Design review of a nanobody against a nonstructural protein

The site on this nonstructural protein posed a mixed chemical problem. Isoleucines and phenylalanines lay among hydroxyl groups and charges of both signs, so a binder had to cover greasy surface without stranding the polar groups beside it.

The target sequence was: MIYFIYAIYDRISGTYTEPHLEYNDGCAQRWFESILNGSKFRHSDFDLIQLGEYNVNTGALVPLKQKEVIMVGADNG

The starting nanobody was: QVKLEESGGGLVQAGGSLRLSCAASGRTFSISHMGWFRQTPGKERELVAAIYVRGGTTSYADSVKGRFTISRDNAKSTVYLQMNSLKPEDTAVYYCAALDQRTLKDYWGPGTQVTVSS

Predicted complex (target, then binder):
């Protein structure tokens, strides 16, 4: 079974949150929106990034060759 | 845990100045941004100013641009809000906030009252 590895990238600091596993981009987008809705800081500074894959059967971590932006934060609160 | 404590609030005449301080303590190593928010009764907290604590990038609400300046003491986990040309509409409880880069959760101080009389 493969999970995908996501994190939230802060374009101002150049740093990533701790990683978060989700089944697909849709689940990750829901997580991302939930995290941003819980914060009063500017949402448009943050991106949802896919980092790689995690195999729960083997413990293998496979990074993407290039990180992929899945969603950009929006200040539509 | 991150703990925030504001100081420097009070009563000031319109046109005057005031400097707020916010000291952060605890597990502050993961704090990426700090900022000041303000709230009047019956309204939501609004962003006043924010700073990226390591790089110094700042942002301001339009209503305070040119009058307020956020800054950080690099030697201490302290941020400041210099408030100049104060107006009665700046009257509010001012809250210090910090953003944890690991989780994007907000930490809040208890707030400090600023009252601007005409």
């Amino acid at each position: 079974m493969i999970y995908f590895i996501y994190a939230i990238y802060d374009r101002i600091s150049g740093t990533y949150t701790e990683p978060h596993l989700e089944y697909n981009d849709g689940c990750a987008q829901r997580w991302f929106e939930s995290i941003l809705n819980g914060s009063k800081f500017r949402h448009s500074d943050f991106d949802l990034i896919q980092l790689g894959e995690y195999n729960v059967n083997t413990g293998a971590l496979v990074p993407l060759k290039q990180k992929e932006v899945i969603m950009v934060g929006a200040d539509n609160g | 845990q991150v703990k925030l404590e504001e100081s420097g609030g009070g009563l000031v005449q319109a046109g005057g100045s005031l400097r707020l301080s916010c000291a952060a303590s605890g597990r502050t190593f993961s704090i990426s941004h700090m900022g000041w928010f303000r709230q009047t009764p019956g309204k939501e907290r609004e962003l006043v100013a924010a700073i990226y604590v390591r790089g110094g990038t700042t942002s301001y609400a339009d209503s305070v641009k040119g009058r307020f300046t956020i800054s950080r003491d690099n030697a201490k986990s302290t941020v400041y809000l210099q408030m100049n040309s104060l107006k009665p509409e700046d009257t509010a409880v001012y809250y210090c906030a910090a953003l944890d880069q690991r989780t994007l959760k907000d930490y809040w101080g208890p707030g400090t009252q600023v009252t601007v009389s005409s």

Binding was never measured; every structure and outcome here came from computational prediction. Residues are numbered sequentially along each chain, without an antibody scheme. Each round changed the best design so far, called the reference, and was judged against it.

Round one put lysine in place of Ser32, a binder CDR1 residue that only grazed target Asp10. As a result, much predicted affinity was lost. Lys32 rested against target Ser13 and binder Gln101 reached target Asp10 and Ser13, while binder Tyr52 and Thr57 let go of target Ser13 and Ile12, respectively. The longer side chain may have pushed CDR2 off its footing.

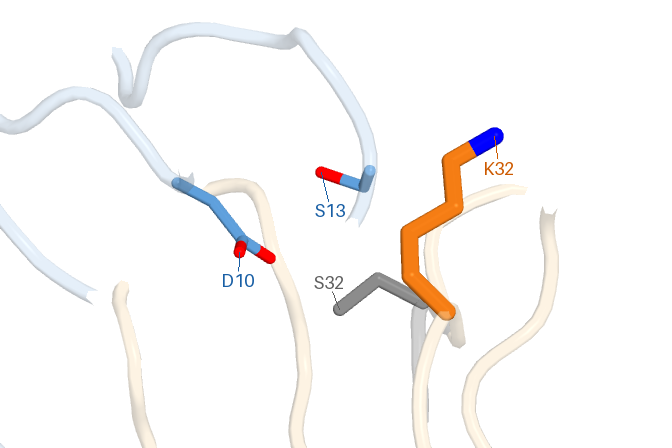
Lysine (orange) in place of binder Ser32 (gray), with target Asp10 and Ser13 in blue. Each close-up shows one of several predicted models, with close polar atoms joined by dashes; some don't hold up in repeat predictions, and the text doesn't count them.

Round two put aspartate in place of Leu104, which reached from the binder's CDR3 to target Ile8, Thr17, Ile35 and Phe46. With this variant, computed affinity decreased sharply relative to the reference. No reliable binding arrangement emerged, plausibly because a carboxylate would have had to shed water to enter a largely nonpolar pocket.

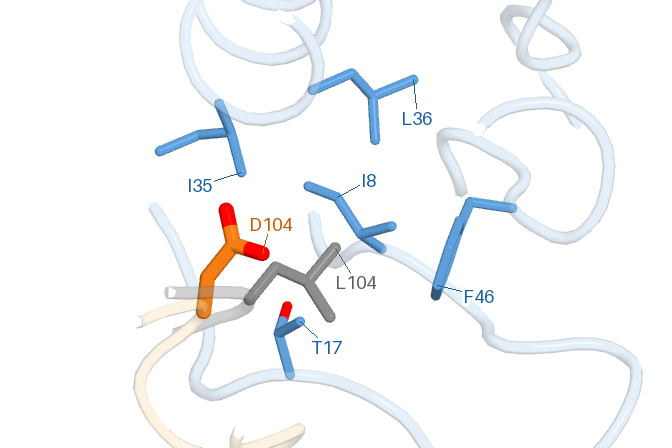
Aspartate in place of binder Leu104, overlaid on the reference pose beside target Ile8, Thr17, Ile35 and Phe46.

Round three tried asparagine in place of Tyr52, a binder CDR2 residue lying against target Ile12 and Ser13. The swap was expected to lower affinity greatly. The nanobody could not be placed with confidence; perhaps the short amide failed to cover the loop that the ring had reached.

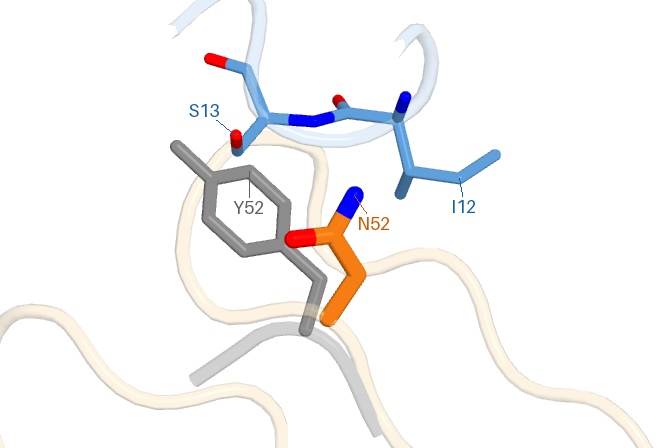
Asparagine in place of binder Tyr52, overlaid on the reference pose beside target Ile12 and Ser13.

Round four put glutamate in place of binder Tyr52, at the same contact with target Ile12 and Ser13. Predicted affinity was gained as a result, and the Glu52 design became the reference. Glutamate touched the same residues and formed no salt bridge, so the contacts did not explain the gain. Its methylene groups may have preserved the packing while the carboxylate stayed in water.

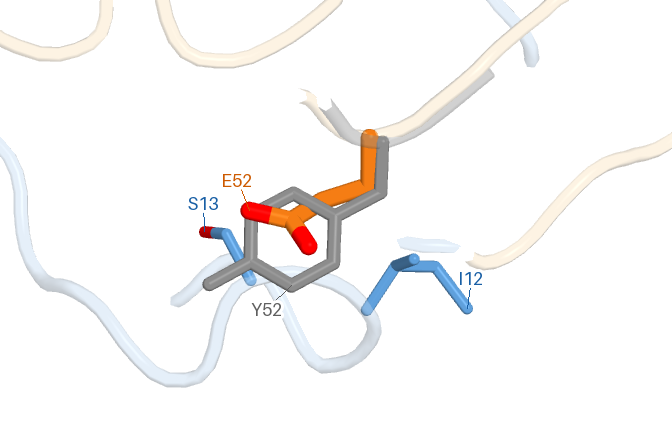
Glutamate in place of binder Tyr52, with target Ile12 and Ser13.

Round five put asparagine in place of His33, in the binder's CDR1. The histidine had hydrogen-bonded to target Asp10 and lain against it, Ile12 and Phe41. For this variant, modelled affinity decreased relative to the reference. Asn33 kept the hydrogen bond but none of the packing, which suggested that the ring itself mattered. Binder Gln101 gained hydrogen bonds, but binder Glu52 left target Ser13, and binder Arg102 lost its salt bridge to target Glu18.

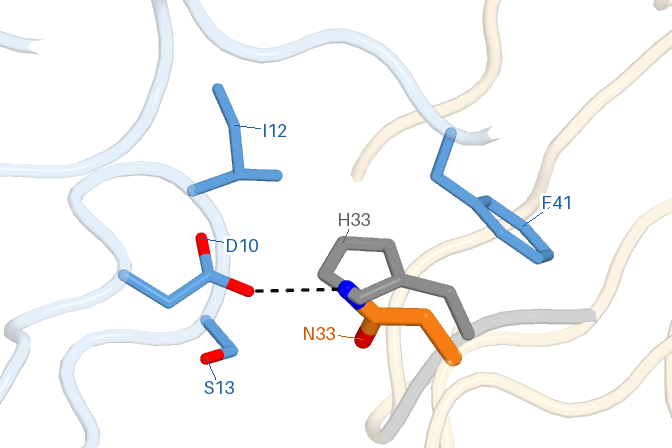
Asparagine in place of binder His33, with target Asp10, Ile12, Ser13 and Phe41.

Round six tried isoleucine in place of binder Ser32, which brushed target Asp10 and Ser13. This was expected to lower affinity for the target. Ile32 pressed on Asp10, setting hydrocarbon against a carboxylate. Taken with the lysine result, this suggested that a small residue suited the position better than one making closer contact.

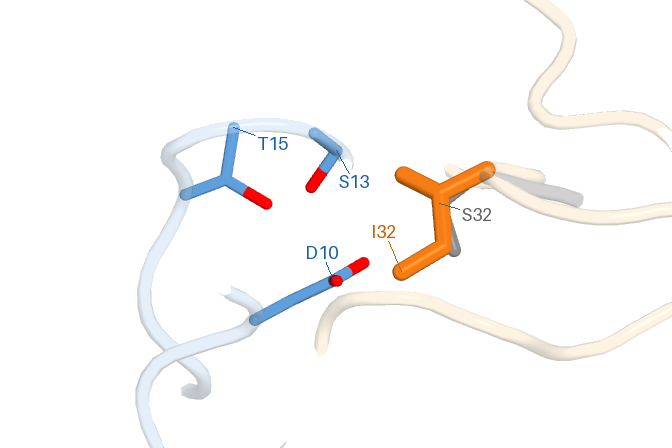
Isoleucine in place of binder Ser32, with target Asp10, Ser13 and Thr15.

Round seven combined tryptophan in place of Glu52 with lysine in place of Thr57, both in the binder's CDR2. Both old residues had touched target Ile12, and Glu52 also target Ser13. As a result of the pair, a great deal of predicted affinity was lost. Both replacements still met Ile12, but Trp52 now hydrogen-bonded to target Asp10, while binder His33 lost its hold on Asp10 and Ile12. The indole may have displaced the histidine, though neither swap was tested alone.

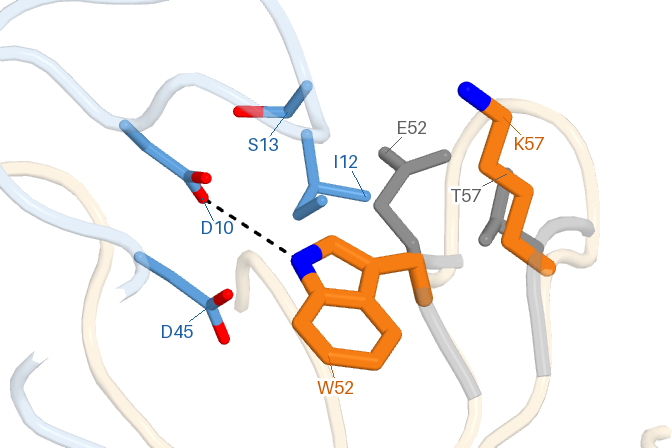
Tryptophan in place of binder Glu52 and lysine in place of binder Thr57, with target Asp10, Ile12, Ser13 and Asp45.

Round eight put valine in place of binder Glu52, beside target Ile12 and Ser13. The variant's computed affinity fell far below that of the reference. Valine touched the same residues, leaving the loss unexplained by contacts. Since asparagine had also fared badly here, reach or charge may have counted for more than hydrophobicity.

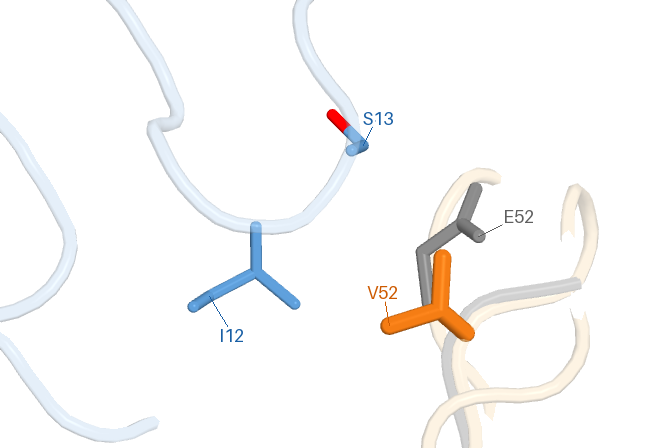
Valine in place of binder Glu52, with target Ile12 and Ser13.

Round nine gave the binder tyrosine in place of His33 and tyrosine in place of Glu52. The histidine had engaged target Asp10, Ile12 and Phe41, and the glutamate target Ile12 and Ser13. Together the swaps were expected to lower affinity steeply. Tyr33 kept the histidine's contacts and added a hydrogen bond to the Ser13 backbone, but Tyr52 missed Ile12, and binder Leu99 left target Phe46. Undoing the earlier gain at position 52 probably contributed, and the neighbouring rings may have crowded each other.

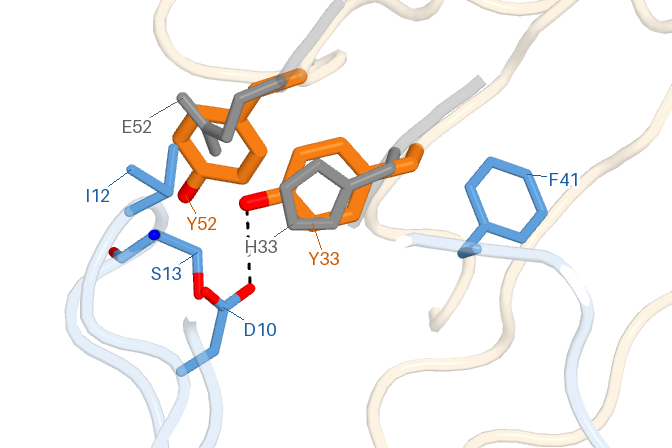
Tyrosines in place of binder His33 and Glu52, with target Asp10, Ile12, Ser13 and Phe41.

Round ten put valine in place of Ala50 in the binder's CDR2 and proline in place of Arg102 in its CDR3. The alanine had scarcely reached target Phe41, while the arginine held target Glu18 through a salt bridge and a hydrogen bond between backbones. Predicted affinity was lost as a result. Pro102 kept the backbone bond and lay against Glu18 without the charge pairing. Val50 met target Ile12 and Phe41, and binder His33 lost Phe41. Either competition for that ring or the missing salt bridge could have been responsible.

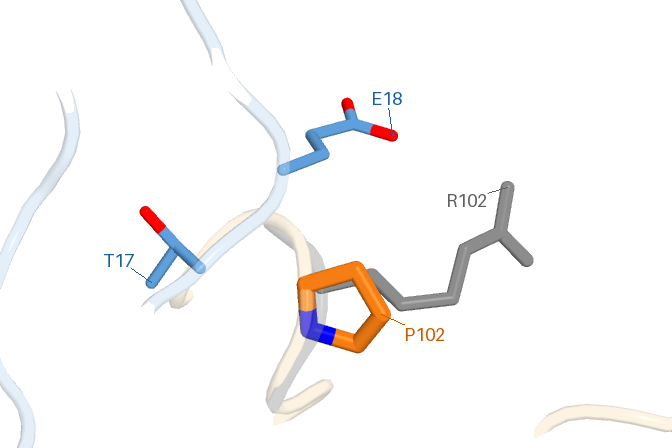
Proline in place of binder Arg102, with target Thr17 and Glu18.

Round eleven tried glutamate in place of binder Arg102, the partner of target Glu18, with isoleucine in place of binder Leu104, which sat among target Ile8, Thr17, Ile35 and Phe46. In this variant, modelled affinity decreased greatly relative to the reference. Glu102 lost both the salt bridge and the backbone bond and brought a negative charge close to Glu18. Ile104 kept the leucine's partners, and binder Gln101 gained a hydrogen bond to target Thr15. Repulsion was a plausible cause, but a poorer fit of isoleucine could not be excluded.

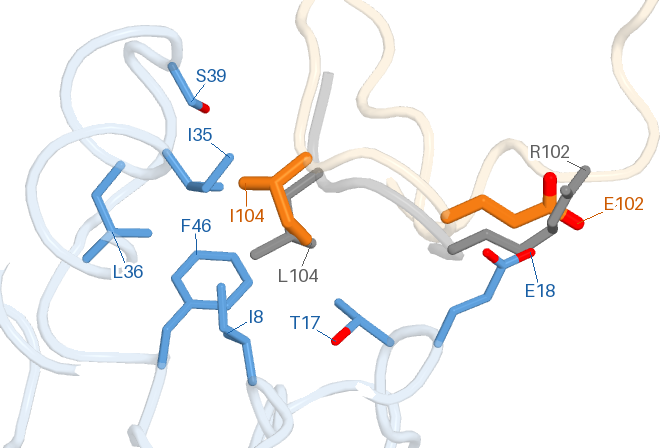
Glutamate in place of binder Arg102 and isoleucine in place of binder Leu104, with target Ile8, Thr17, Glu18, Ile35 and Phe46.

Round twelve put tyrosine in place of Leu99 and alanine in place of Leu104, both in the binder's CDR3. Leu99 had covered target Phe41 and Phe46, and Leu104 had filled the adjoining pocket. The pair was expected to lower affinity severely, and no dependable complex was predicted. Alanine probably left a cavity and tyrosine may have been too bulky, but their effects could not be separated.

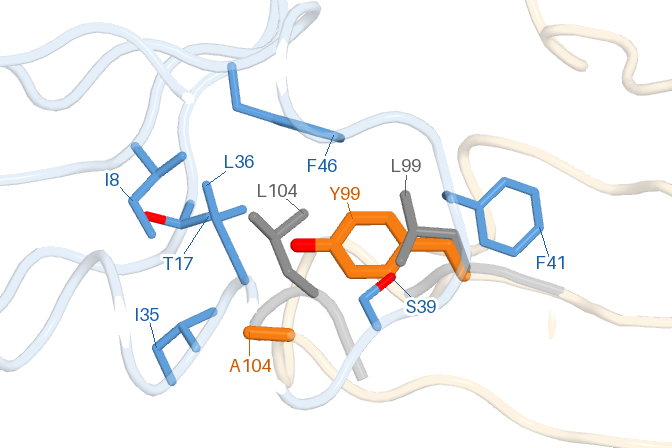
Tyrosine in place of binder Leu99 and alanine in place of binder Leu104, overlaid on the reference pose beside target Ile8, Ile35, Phe41 and Phe46.

Round thirteen combined arginine in place of Ser59, a binder CDR2 residue with no consistent target contact, and proline in place of binder Arg102, which paired with target Glu18. As a result, predicted affinity was gained, and both swaps joined Glu52 in the reference. Arg59 formed a salt bridge with target Asp45 and lay along target Arg42 despite their like charges. Pro102 kept the backbone bond to Glu18, and binder Gln101 settled against target Thr15. The new bridge may have offset the one given up, and proline may have stiffened CDR3, but neither swap was isolated.

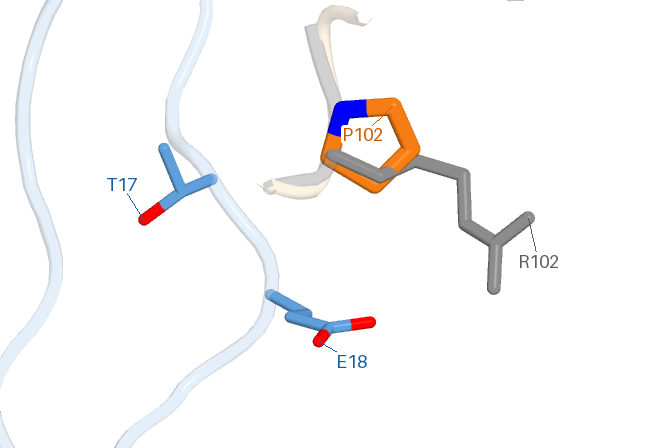
Proline in place of binder Arg102, shown beside target Thr17 and Glu18.

Round fourteen put arginine in place of Gly35, a binder CDR1 residue at the fringe of target Phe41, and tyrosine in place of binder Glu52, which lay on target Ile12 and Ser13. Computed affinity for this variant dropped far below the reference. Its placement on the target was uncertain. Tyrosine at 52 had allowed a defined complex in the starting design, so arginine crowding Phe41 was a reasonable suspicion, though both swaps may have cost something.

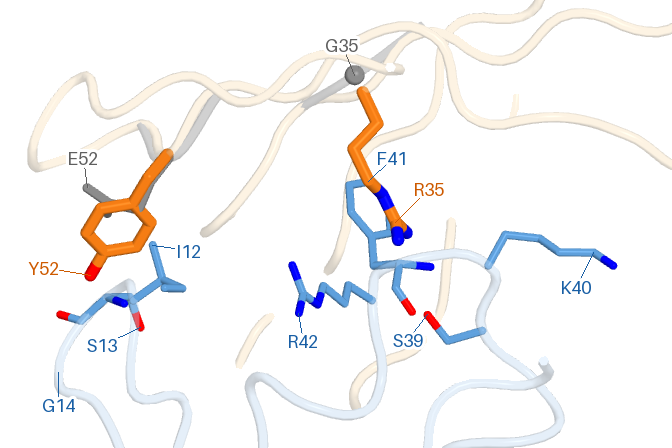
Arginine in place of binder Gly35 and tyrosine in place of binder Glu52, overlaid on the reference pose beside target Ile12, Ser13 and Phe41.

Round fifteen put isoleucine in place of both Ala98 and Asp106 in the binder's CDR3. The alanine had only skimmed target Phe41. The aspartate had hydrogen-bonded to target Ser39 and the Lys40 backbone while resting against Ser39 and Phe41. Much predicted affinity was lost as a result, and no trustworthy arrangement was found. Isoleucine's side chain could not supply those hydrogen bonds, a likely cost, and bulk at 98 may have added another.

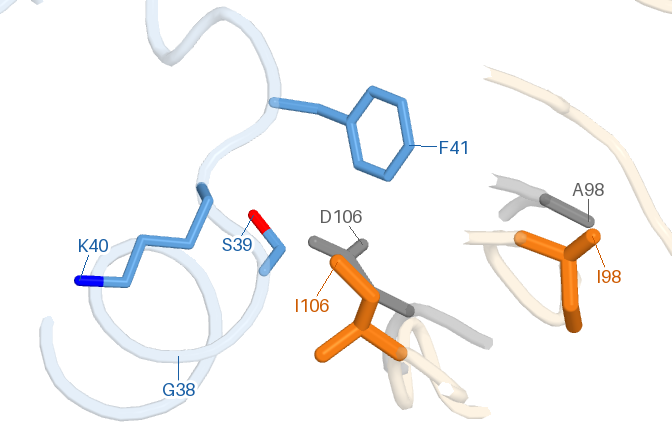
Isoleucines in place of binder Ala98 and Asp106, with target Gly38, Ser39, Lys40 and Phe41.

Round sixteen tried glycine in place of binder Asp106 alone, at its contact with the target loop from Ser39 to Phe41. With this variant, modelled affinity decreased sharply relative to the reference, and the complex was poorly defined. The carboxylate had probably anchored that loop, although glycine could also have loosened CDR3.

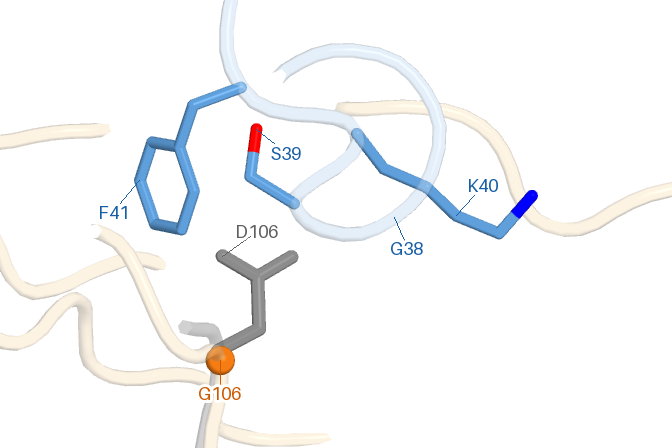
Glycine in place of binder Asp106, with target Gly38, Ser39, Lys40 and Phe41.

Round seventeen put tyrosine in place of binder Ala98, which made only glancing contact with target Phe41. The swap was expected to lower affinity by a wide margin. Tyr98 still hardly met Phe41, while binder Glu52, Thr57 and Leu99 lost target Ser13, Ile12 and Phe46, respectively. Binder Val53 picked up target Ser13, and binder Gln101 hydrogen-bonded to target Asp10 and Ser13. The ring seemed to shift the interface without adding useful packing of its own.

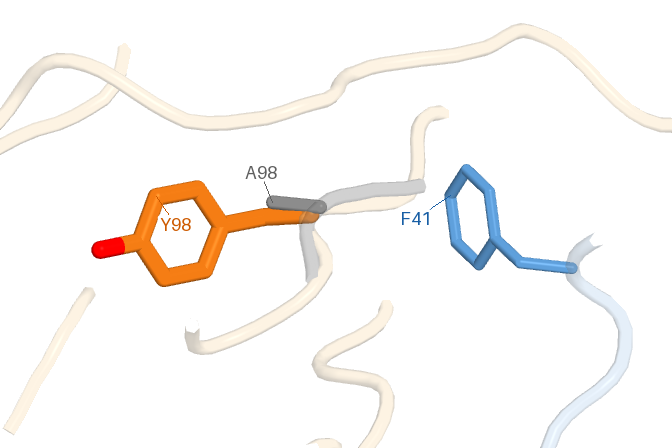
Tyrosine in place of binder Ala98, with target Phe41.

Round eighteen paired lysine in place of binder Ser32, at the edge of target Asp10 and Ser13, with glutamine in place of binder Arg59, which touched target Arg42 and bridged to target Asp45. The result was a large loss of predicted affinity. Lys32 met Ser13, and Gln59 stayed against Arg42 with neither the like-charge approach nor the salt bridge. Lysine alone had been very costly earlier, so the worth of that bridge remained unsettled.

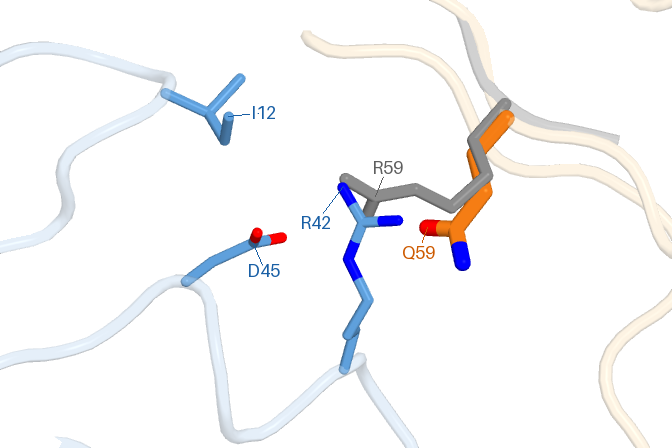
Glutamine in place of binder Arg59, with target Ile12, Arg42 and Asp45.

The best design overall came from round thirteen and was predicted to bind better than the start. It carried glutamate in place of Tyr52, arginine in place of Ser59 and proline in place of Arg102. Its confidently modelled interface also showed a salt bridge from binder Glu44 to target Lys40 and a hydrogen bond from binder Gln101 to the backbone of target Tyr16.

Its sequence was: QVKLEESGGGLVQAGGSLRLSCAASGRTFSISHMGWFRQTPGKERELVAAIEVRGGTTRYADSVKGRFTISRDNAKSTVYLQMNSLKPEDTAVYYCAALDQPTLKDYWGPGTQVTVSS

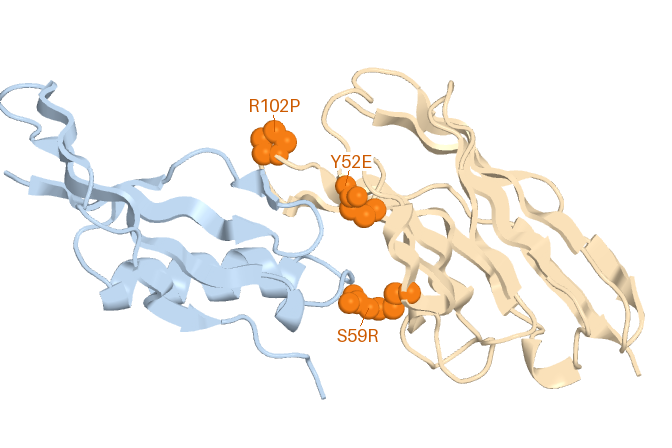
The whole final complex, with the target pale blue, the binder pale orange and the side chains that differ from the start as orange spheres.

The predictions favored a binder with a nonpolar centre and well-placed polar anchors. Binder Leu104 filled the pocket of target Ile8, Thr17, Ile35 and Phe46, while binder Leu99, Ala97 and Phe37 surrounded target Phe41, and binder Phe37 and Trp108 lay against target Lys40. The preferred anchors were an aspartate at binder 106 for target Ser39 and the Lys40 backbone, and a histidine at binder 33, which combined packing with a hydrogen bond to target Asp10. Glutamate did best of the residues tried at binder 52, over target Ile12 and Ser13. Arginine at binder 59 and proline at 102 were favored as a pair, reaching target Asp45 while keeping the backbone bond to target Glu18.

The predictions disfavored larger side chains at binder Ser32 and Ala98, aspartate at 104, asparagine or valine at 52, and loss of the carboxylate at 106. On the weaker evidence of paired swaps, they also argued against bulk at binder Gly35 and an acid facing target Glu18. Light contact with the target was a poor guide to spare room, since enlarging such residues often disturbed contacts that the binder already had.